Mutating a minibinder against 6-carboxy-5,6,7,8-tetrahydropterin synthase

The target, from unclassified Acidobacteriota, is this enzyme sequence, possibly a single domain: MKMVFPICFSRKPRLKNSFFVTASIPCKVVYREEKQLKGNRFSLVVTLSSEELDKDGFVVDFDPVQQVLENLRNRLESEPLNQLTGEPFSMKSLLYFIHQQLDESIKTPHIIQKVYLEGDREGFGLEVI

The starting binder has 91 residues: MKTKREKKREFYRLTRRLYRIAVKKGYIPNLVPHFDDGDTSYTIKLYDSEGRLLKSVFFPSQDELVEFLRGVENFDELMRRMEELERRNRQ

The two are predicted to dock like this:
């Protein structure tokens, strides 16, 4: 029953001609717990992959990735997460919300390979196939 | 007097060279931008074929990363230069 950690390193089926880029950005999430507004600081770490370079030979153009990450950071700092998700706050609900937002914003041919949160609380990874 | 576009093109040419050098030797490179309100900083990570981290070197700016990459023409030089920087960063 040790599925969580091996999942982060088990993505291998597209290794031929696959290229990887990892980007990170510092973030702060706000949420309500027991009538109090609370916050956590963390680093958002996103790994992207592609089987093809773009026309200029880029694995990923960092400029649009940076914009997506900055927009997400601003939203997480501005709106209580419980209100955004309709669920009580947890690191898991935060991770799934972030993954959903990235999935809506990052388009093919890039694949979100891993989403990882690093901060005061224990981080955990979400691997997407 | 390089333009933003010319700087971007050089940056990706050099990072593509880094990737090619490492992959040809069976290693897994990963270039990690650290976005922030200020200047972007970077880490180059190099993994072996089993996914174990071998080298991790931090560059506080794009200029420092580019200067490092300009000097890396083959894998032996990549490894030597990364090891030197890791040694300096230990104290």
């Amino acid at each position: 029953m040790k599925m969580v950690f091996p999942i982060c390193f088990s993505r291998k089926p597209r290794l031929k001609n696959s290229f990887f880029v990892t980007a990170s950005i510092p973030c702060k999430v706000v949420y309500r717990e027991e009538k109090q507004l609370k916050g956590n600081r963390f680093s958002l770490v996103v790994t992207l992959s592609s089987e093809e370079l773009d026309k200029d030979g880029f694995v990923v153009d960092f400029d649009p990735v940076q914009q997506v990450l900055e927009n997400l950071r601003n939203r997480l700092e501005s709106e209580p997460l419980n209100q955004l998700t309709g669920e009580p706050f947890s690191m898991k609900s935060l991770l799934y919300f972030i993954h959903q937002q990235l999935d809506e914003s990052i388009k093919t041919p890039h694949i979100i390979q891993k989403v990882y949160l690093e901060g005061d609380r224990e981080g955990f990874g979400l691997e997407v196939i | 007097m390089k333009t933003k576009r010319e700087k971007k093109r050089e940056f990706y040419r050099l990072t593509r060279r880094l990737y090619r050098i490492a992959v040809k030797k069976g290693y897994i490179p990963n270039l990690v931008p650290h976005f922030d309100d200020g200047d972007t900083s970077y880490t180059i990570k190099l993994y072996d074929s089993e996914g174990r981290l071998l080298k991790s070197v931090f560059f506080p700016s794009q200029d420092e990363l580019v200067e490092f990459l300009r000097g890396v023409e083959n894998f032996d030089e990549l490894m030597r230069r990364m090891e030197e920087l890791e040694r300096r960063n230990r104290q």

The target site comprises a strand from Phe19 to Pro26, a loop including Gly57, Phe58 and Asp61, and a helical stretch from Phe62 to Arg73. All structures and outcomes here are computed, and none comes from an assay. Each design is compared with the reference, the best design so far.

1. Is predicted binding worse or better with L31I and F35M? On the binder's first strand, Leu31 touches target Phe62, while Phe35 lies against target Ala23, Ile25, Phe62, Gln66 and Leu69. Far worse, with no reliable placement of the binder. Flexible methionine may fill that largely hydrophobic patch poorly, but either mutation could be responsible.

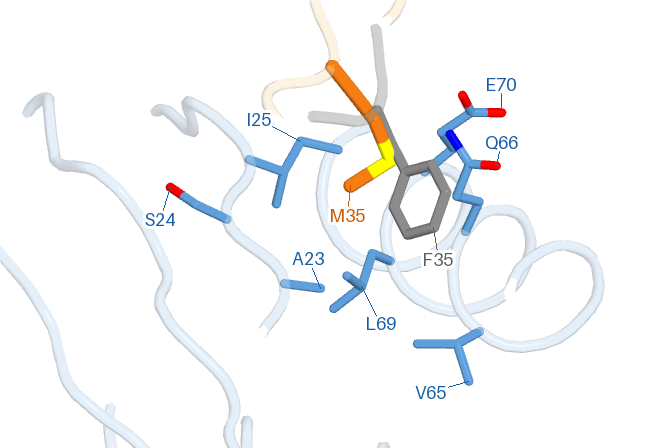
F35M near target Ala23, Ile25, Gln66 and Leu69, with the old side chain gray, the new one orange and target residues blue. Dashes in these pictures mark polar contacts in a single prediction; the text counts only contacts that most of the models share.

2. With R20A and V23I, would the binder be expected to hold on more firmly? Both positions lie in its first helix, and neither keeps a steady target contact. Yes, more firmly, and this design becomes the reference. Ile23 reaches target Phe19, while binder Arg16 and Asn30 gain contacts with target Gly57 and Val21. Isoleucine's extra carbon plausibly helps, though Ala20, still without a steady contact, may contribute indirectly.

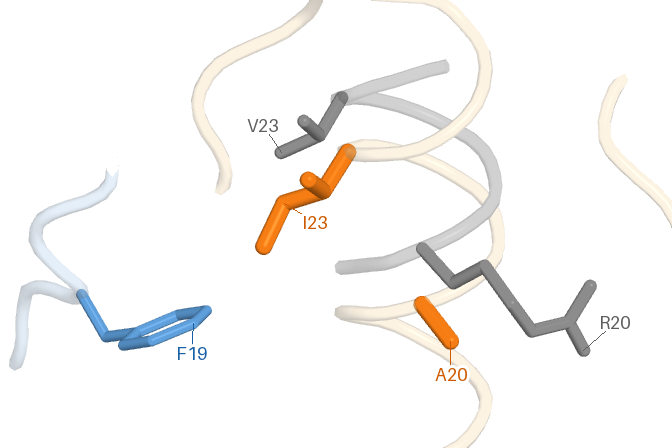
V23I and R20A, with target Phe19.

3. Up, down or flat: where does predicted binding go after P29S? Binder Pro29, in the first strand, only grazes target Phe20. Sharply down, and the model cannot settle on a complex. So slight a contact does not explain this; proline's rigidity may shape the start of the strand.

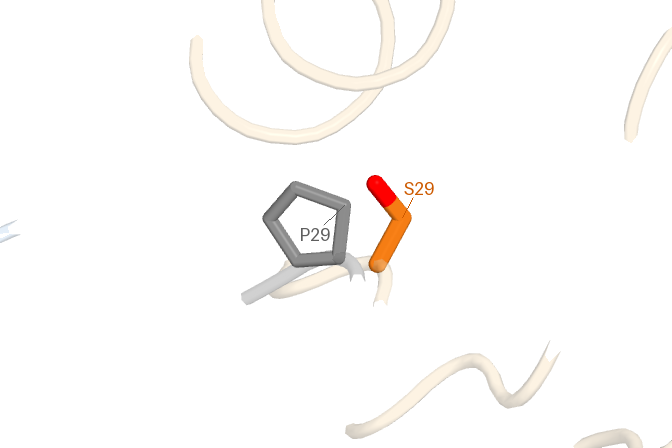
P29S, with no target residue close enough to draw.

4. Is the modelled binder improved by Y12G and Y19M? Both helix tyrosines touch target Phe58. Tyr12 also hydrogen-bonds to target Asp61 and the Phe62 backbone, and Tyr19 to the target's Phe20 backbone. It appears not; predicted binding worsens greatly, leaving no dependable pose. Both rings and their hydroxyls go at once, and glycine may loosen the helix, so the cause cannot be isolated.

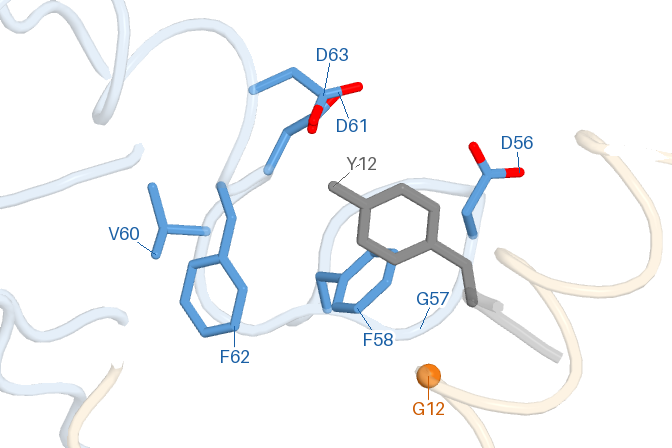
Y12G beside target Phe58, Asp61, Phe62 and Asp63.

5. Does K8E make a better predicted binder? Lys8, in the binder's first helix, forms salt bridges with target Asp61 and Asp63. No, a far worse one, with no trustworthy pose. Glutamate probably replaces attraction to this acidic pair with repulsion.

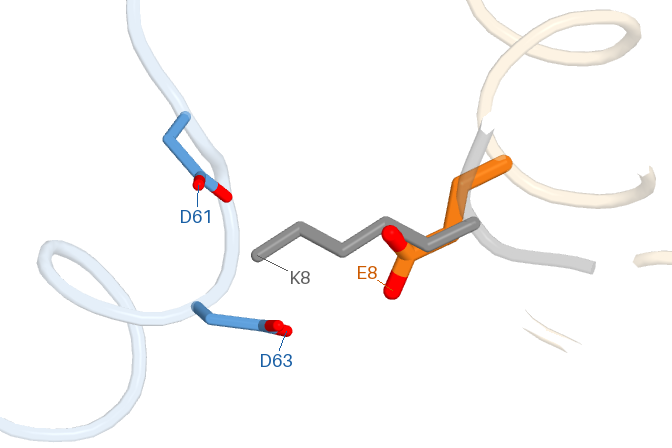
K8E with target Asp61 and Asp63.

6. Is computed binding enhanced by P33I and F35L? Binder Pro33 touches target Ala23 and Phe62, Phe35 covers the hydrophobic patch, and both pair with the target's Ser24 backbone. No, it is essentially unaltered. Ile33 and binder Leu31 gain backbone hydrogen bonds to target Thr22, and Leu35 still touches target Ile25, Gln66 and Leu69. However, contacts with target Ala23 disappear, and binder Phe11 and Leu31 leave target Phe62. Better strand pairing may be offset by poorer packing.

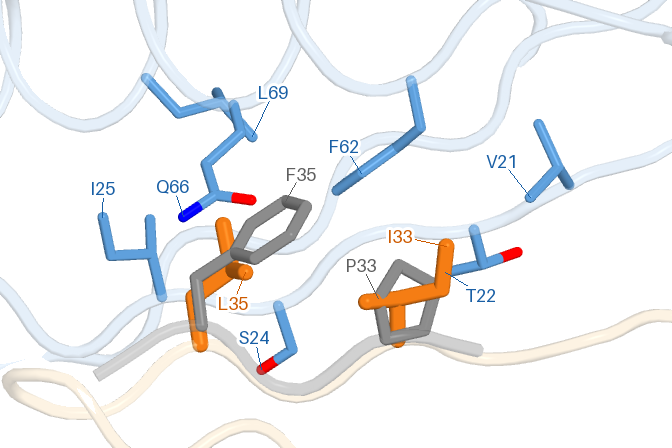
F35L and P33I along target Thr22, Ser24, Ile25, Phe62 and Leu69.

7. Is predicted binding worse or better with Y12R and K24R? Binder Tyr12 engages target Phe58, Asp61 and the Phe62 backbone, while Lys24, farther along the helix, has no steady partner. Worse. Arg12 forms a salt bridge with Asp61 but gives up the other two residues, and Arg24 finds no partner either. The new charge pair may not repay those losses, although K24R is not tested alone.

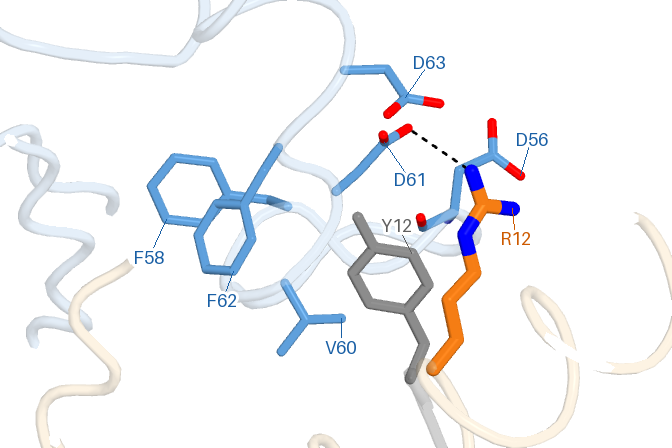
Y12R beside target Phe58, Asp61 and Phe62.

8. Would K8H, which replaces the binder lysine bridging target Asp61 and Asp63, give a firmer predicted hold? No, a much weaker one, without a credible pose. Histidine is shorter and mostly uncharged at neutral pH, so even without repulsion, losing lysine's charge and reach seems costly.

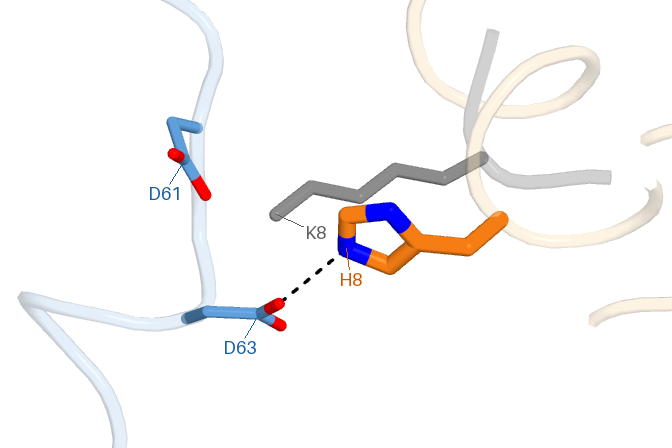
K8H with target Asp61 and Asp63.

9. Does computed binding go up, down or stay flat after K8G and L31Y? These replace the binder's bridge to the target aspartates and its leucine against target Phe62. Far down, and the binder's position becomes uncertain. Losing Lys8 could suffice, judging by designs 5 and 8, so little can be inferred about the bulkier Tyr31.

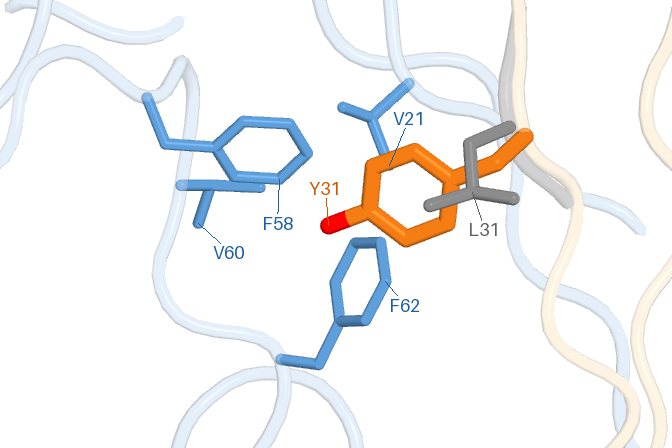
L31Y laid onto the earlier design's pose, near target Val21, Phe58, Val60 and Phe62.

10. Is the modelled binder improved by P33A? Its Pro33 rests on target Ala23 and Phe62 and pairs with the Ser24 backbone. It appears so, by a large margin, and this is the new reference. Ala33 keeps the Ser24 and Phe62 contacts, and both it and binder Leu31 gain backbone hydrogen bonds to target Thr22. Binder Asn30 also reaches target Phe20, and Phe35 reaches Phe62. Alanine supplies the backbone NH that proline lacks, probably completing the strand pairing. Isoleucine does so too in design 6, where its bulk or the accompanying F35L may cancel the benefit.

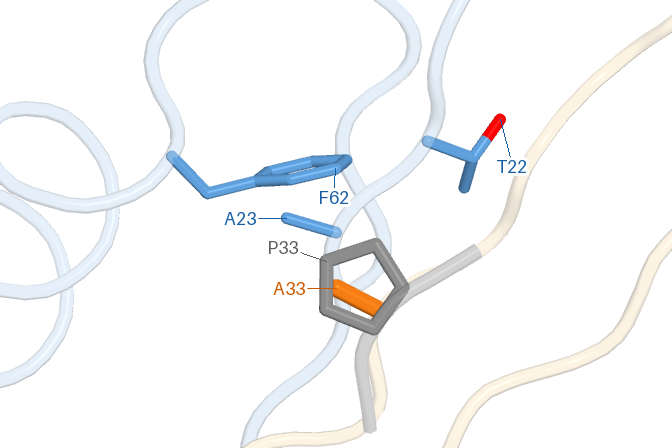
P33A with target Thr22, Ala23 and Phe62.

11. Do Y12R and L31V make a better predicted binder? Binder Tyr12 hydrogen-bonds to target Asp61 and the Phe62 backbone, while Leu31 pairs with target Thr22 and touches Phe62. No, it is about the same. Val31 keeps leucine's contacts, but Arg12 holds none steadily. The contacts do not explain this tolerance; perhaps the improved strand pairing makes Tyr12 less necessary.

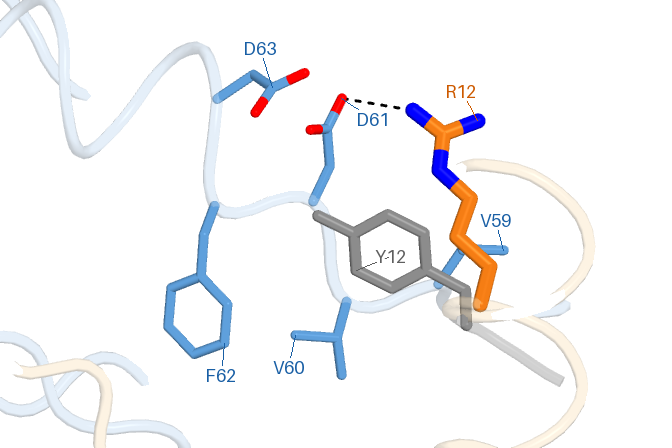
Y12R near target Val60, Asp61, Phe62 and Asp63.

12. Is predicted binding enhanced by N89Q? Asn89, in the binder's third helix, has no lasting target contact. No, it is essentially unaltered. Gln89 has none either, so lengthening this polar side chain presumably leaves the interface undisturbed.

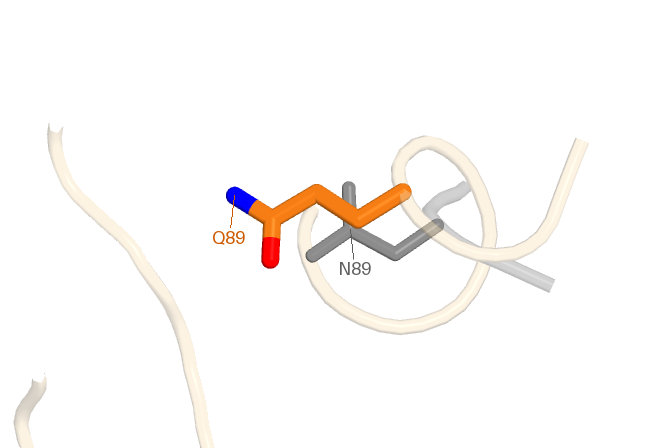
N89Q, with no target residue within drawing range.

13. Is computed binding worse or better with T15A? Thr15 sits in the binder's first helix without a steady target contact. Better, and this design becomes the reference. Ala15 packs against target Phe58, as do binder Tyr19 and Leu31, although binder Phe11 loses target Phe62. A small, helix-favoring side chain probably lets Phe58 nestle between the binder's helix and strand.

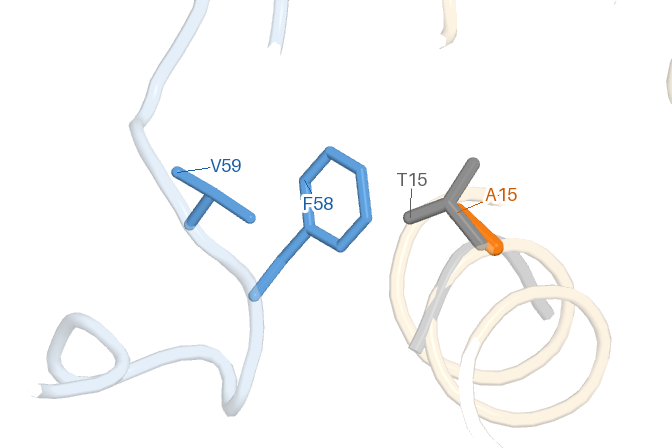
T15A with target Phe58 and Val59.

14. Would L31V give a firmer predicted hold? Binder Leu31 now touches target Phe58 and Phe62 and pairs with the Thr22 backbone. No, about as firm as before. Val31 preserves all of this, with some reshuffling of contacts along the binder's helix. A smaller aliphatic side chain seems sufficient here.

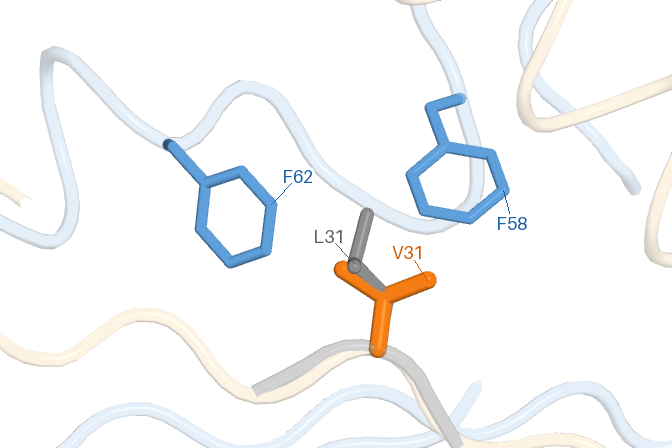
L31V with target Phe58 and Phe62.

15. Up, down or flat: what is predicted for N30Q and F35L? Binder Asn30 touches target Phe20 and Val21 and hydrogen-bonds to Thr22's side chain and backbone, while Phe35 fills the hydrophobic patch. Steeply down, with no convincing pose. Since design 6 tolerates Leu35, the longer glutamine may be misplacing its amide. The reference has changed since then, however, so F35L may share the blame.

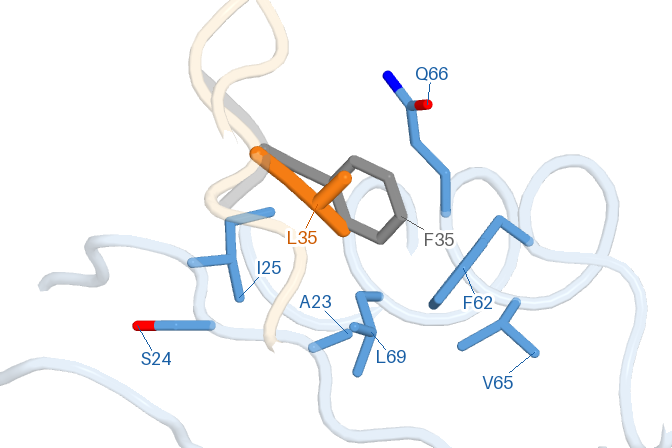
F35L among target Ala23, Ile25, Phe62, Gln66 and Leu69.

16. Is the modelled binder improved by K8R and F35K? Its Lys8 bridges target Asp61 and Asp63, and Phe35 spans the patch from target Ala23 to Leu69. It appears not; predicted binding worsens greatly. Arg8 bridges only Asp61. Lys35 keeps the Ser24 pairing and Gln66 contact and forms a salt bridge with target Glu70, but abandons Ala23, Ile25, Phe62 and Leu69. That charge pair probably cannot replace the hydrophobic packing, though either mutation may matter.

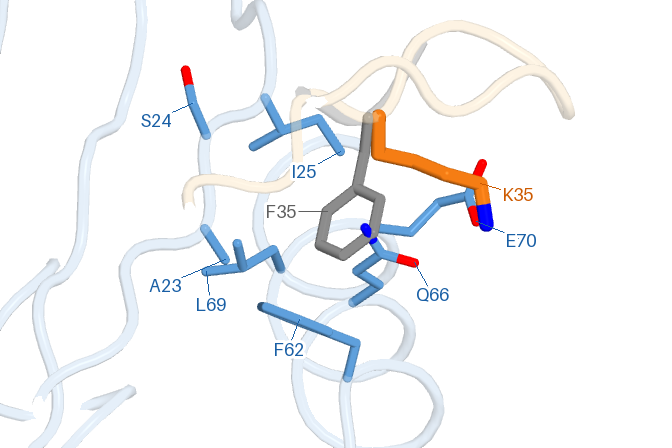
F35K near target Ile25, Phe62, Gln66, Leu69 and Glu70.

The best overall is design 13, which carries T15A, R20A, V23I and P33A. Its predicted binding is far better than the starting binder's, and its interface is modelled with confidence.

Its sequence is: MKTKREKKREFYRLARRLYAIAIKKGYIPNLVAHFDDGDTSYTIKLYDSEGRLLKSVFFPSQDELVEFLRGVENFDELMRRMEELERRNRQ

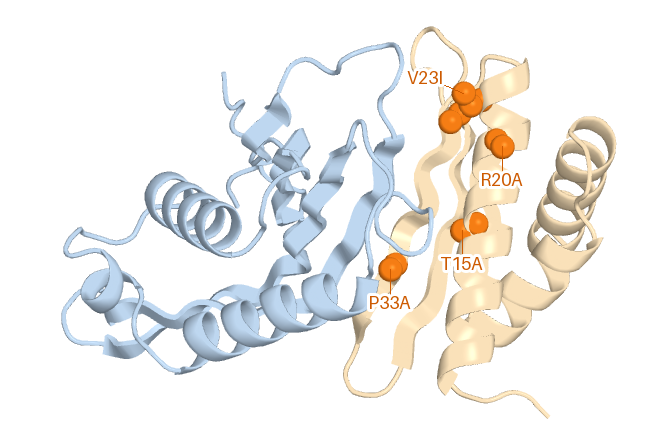
The final complex, with the target pale blue, the binder pale orange and side chains that differ from the start as orange spheres.

The predictions favor a binder strand paired with target Thr22 and Ser24, with alanine at binder position 33 offering a backbone NH. They favor keeping binder Pro29 and Asn30, leucine or valine at 31, and Phe35 on the hydrophobic patch. Binder Asp37 pairs with target Arg73, though its importance is untested.

In the binder's helix, they favor Lys8 against target Asp61 and Asp63, a small Ala15 against Phe58, and Ile23 against Phe19, the last tested only alongside R20A. Tyr12 and Tyr19 supply packing and hydrogen bonds, although Tyr12 appears replaceable in one later design. They discourage an acidic or neutral residue at binder position 8 and proline at 33 and, less certainly, a longer amide at 30 or a charge at 35.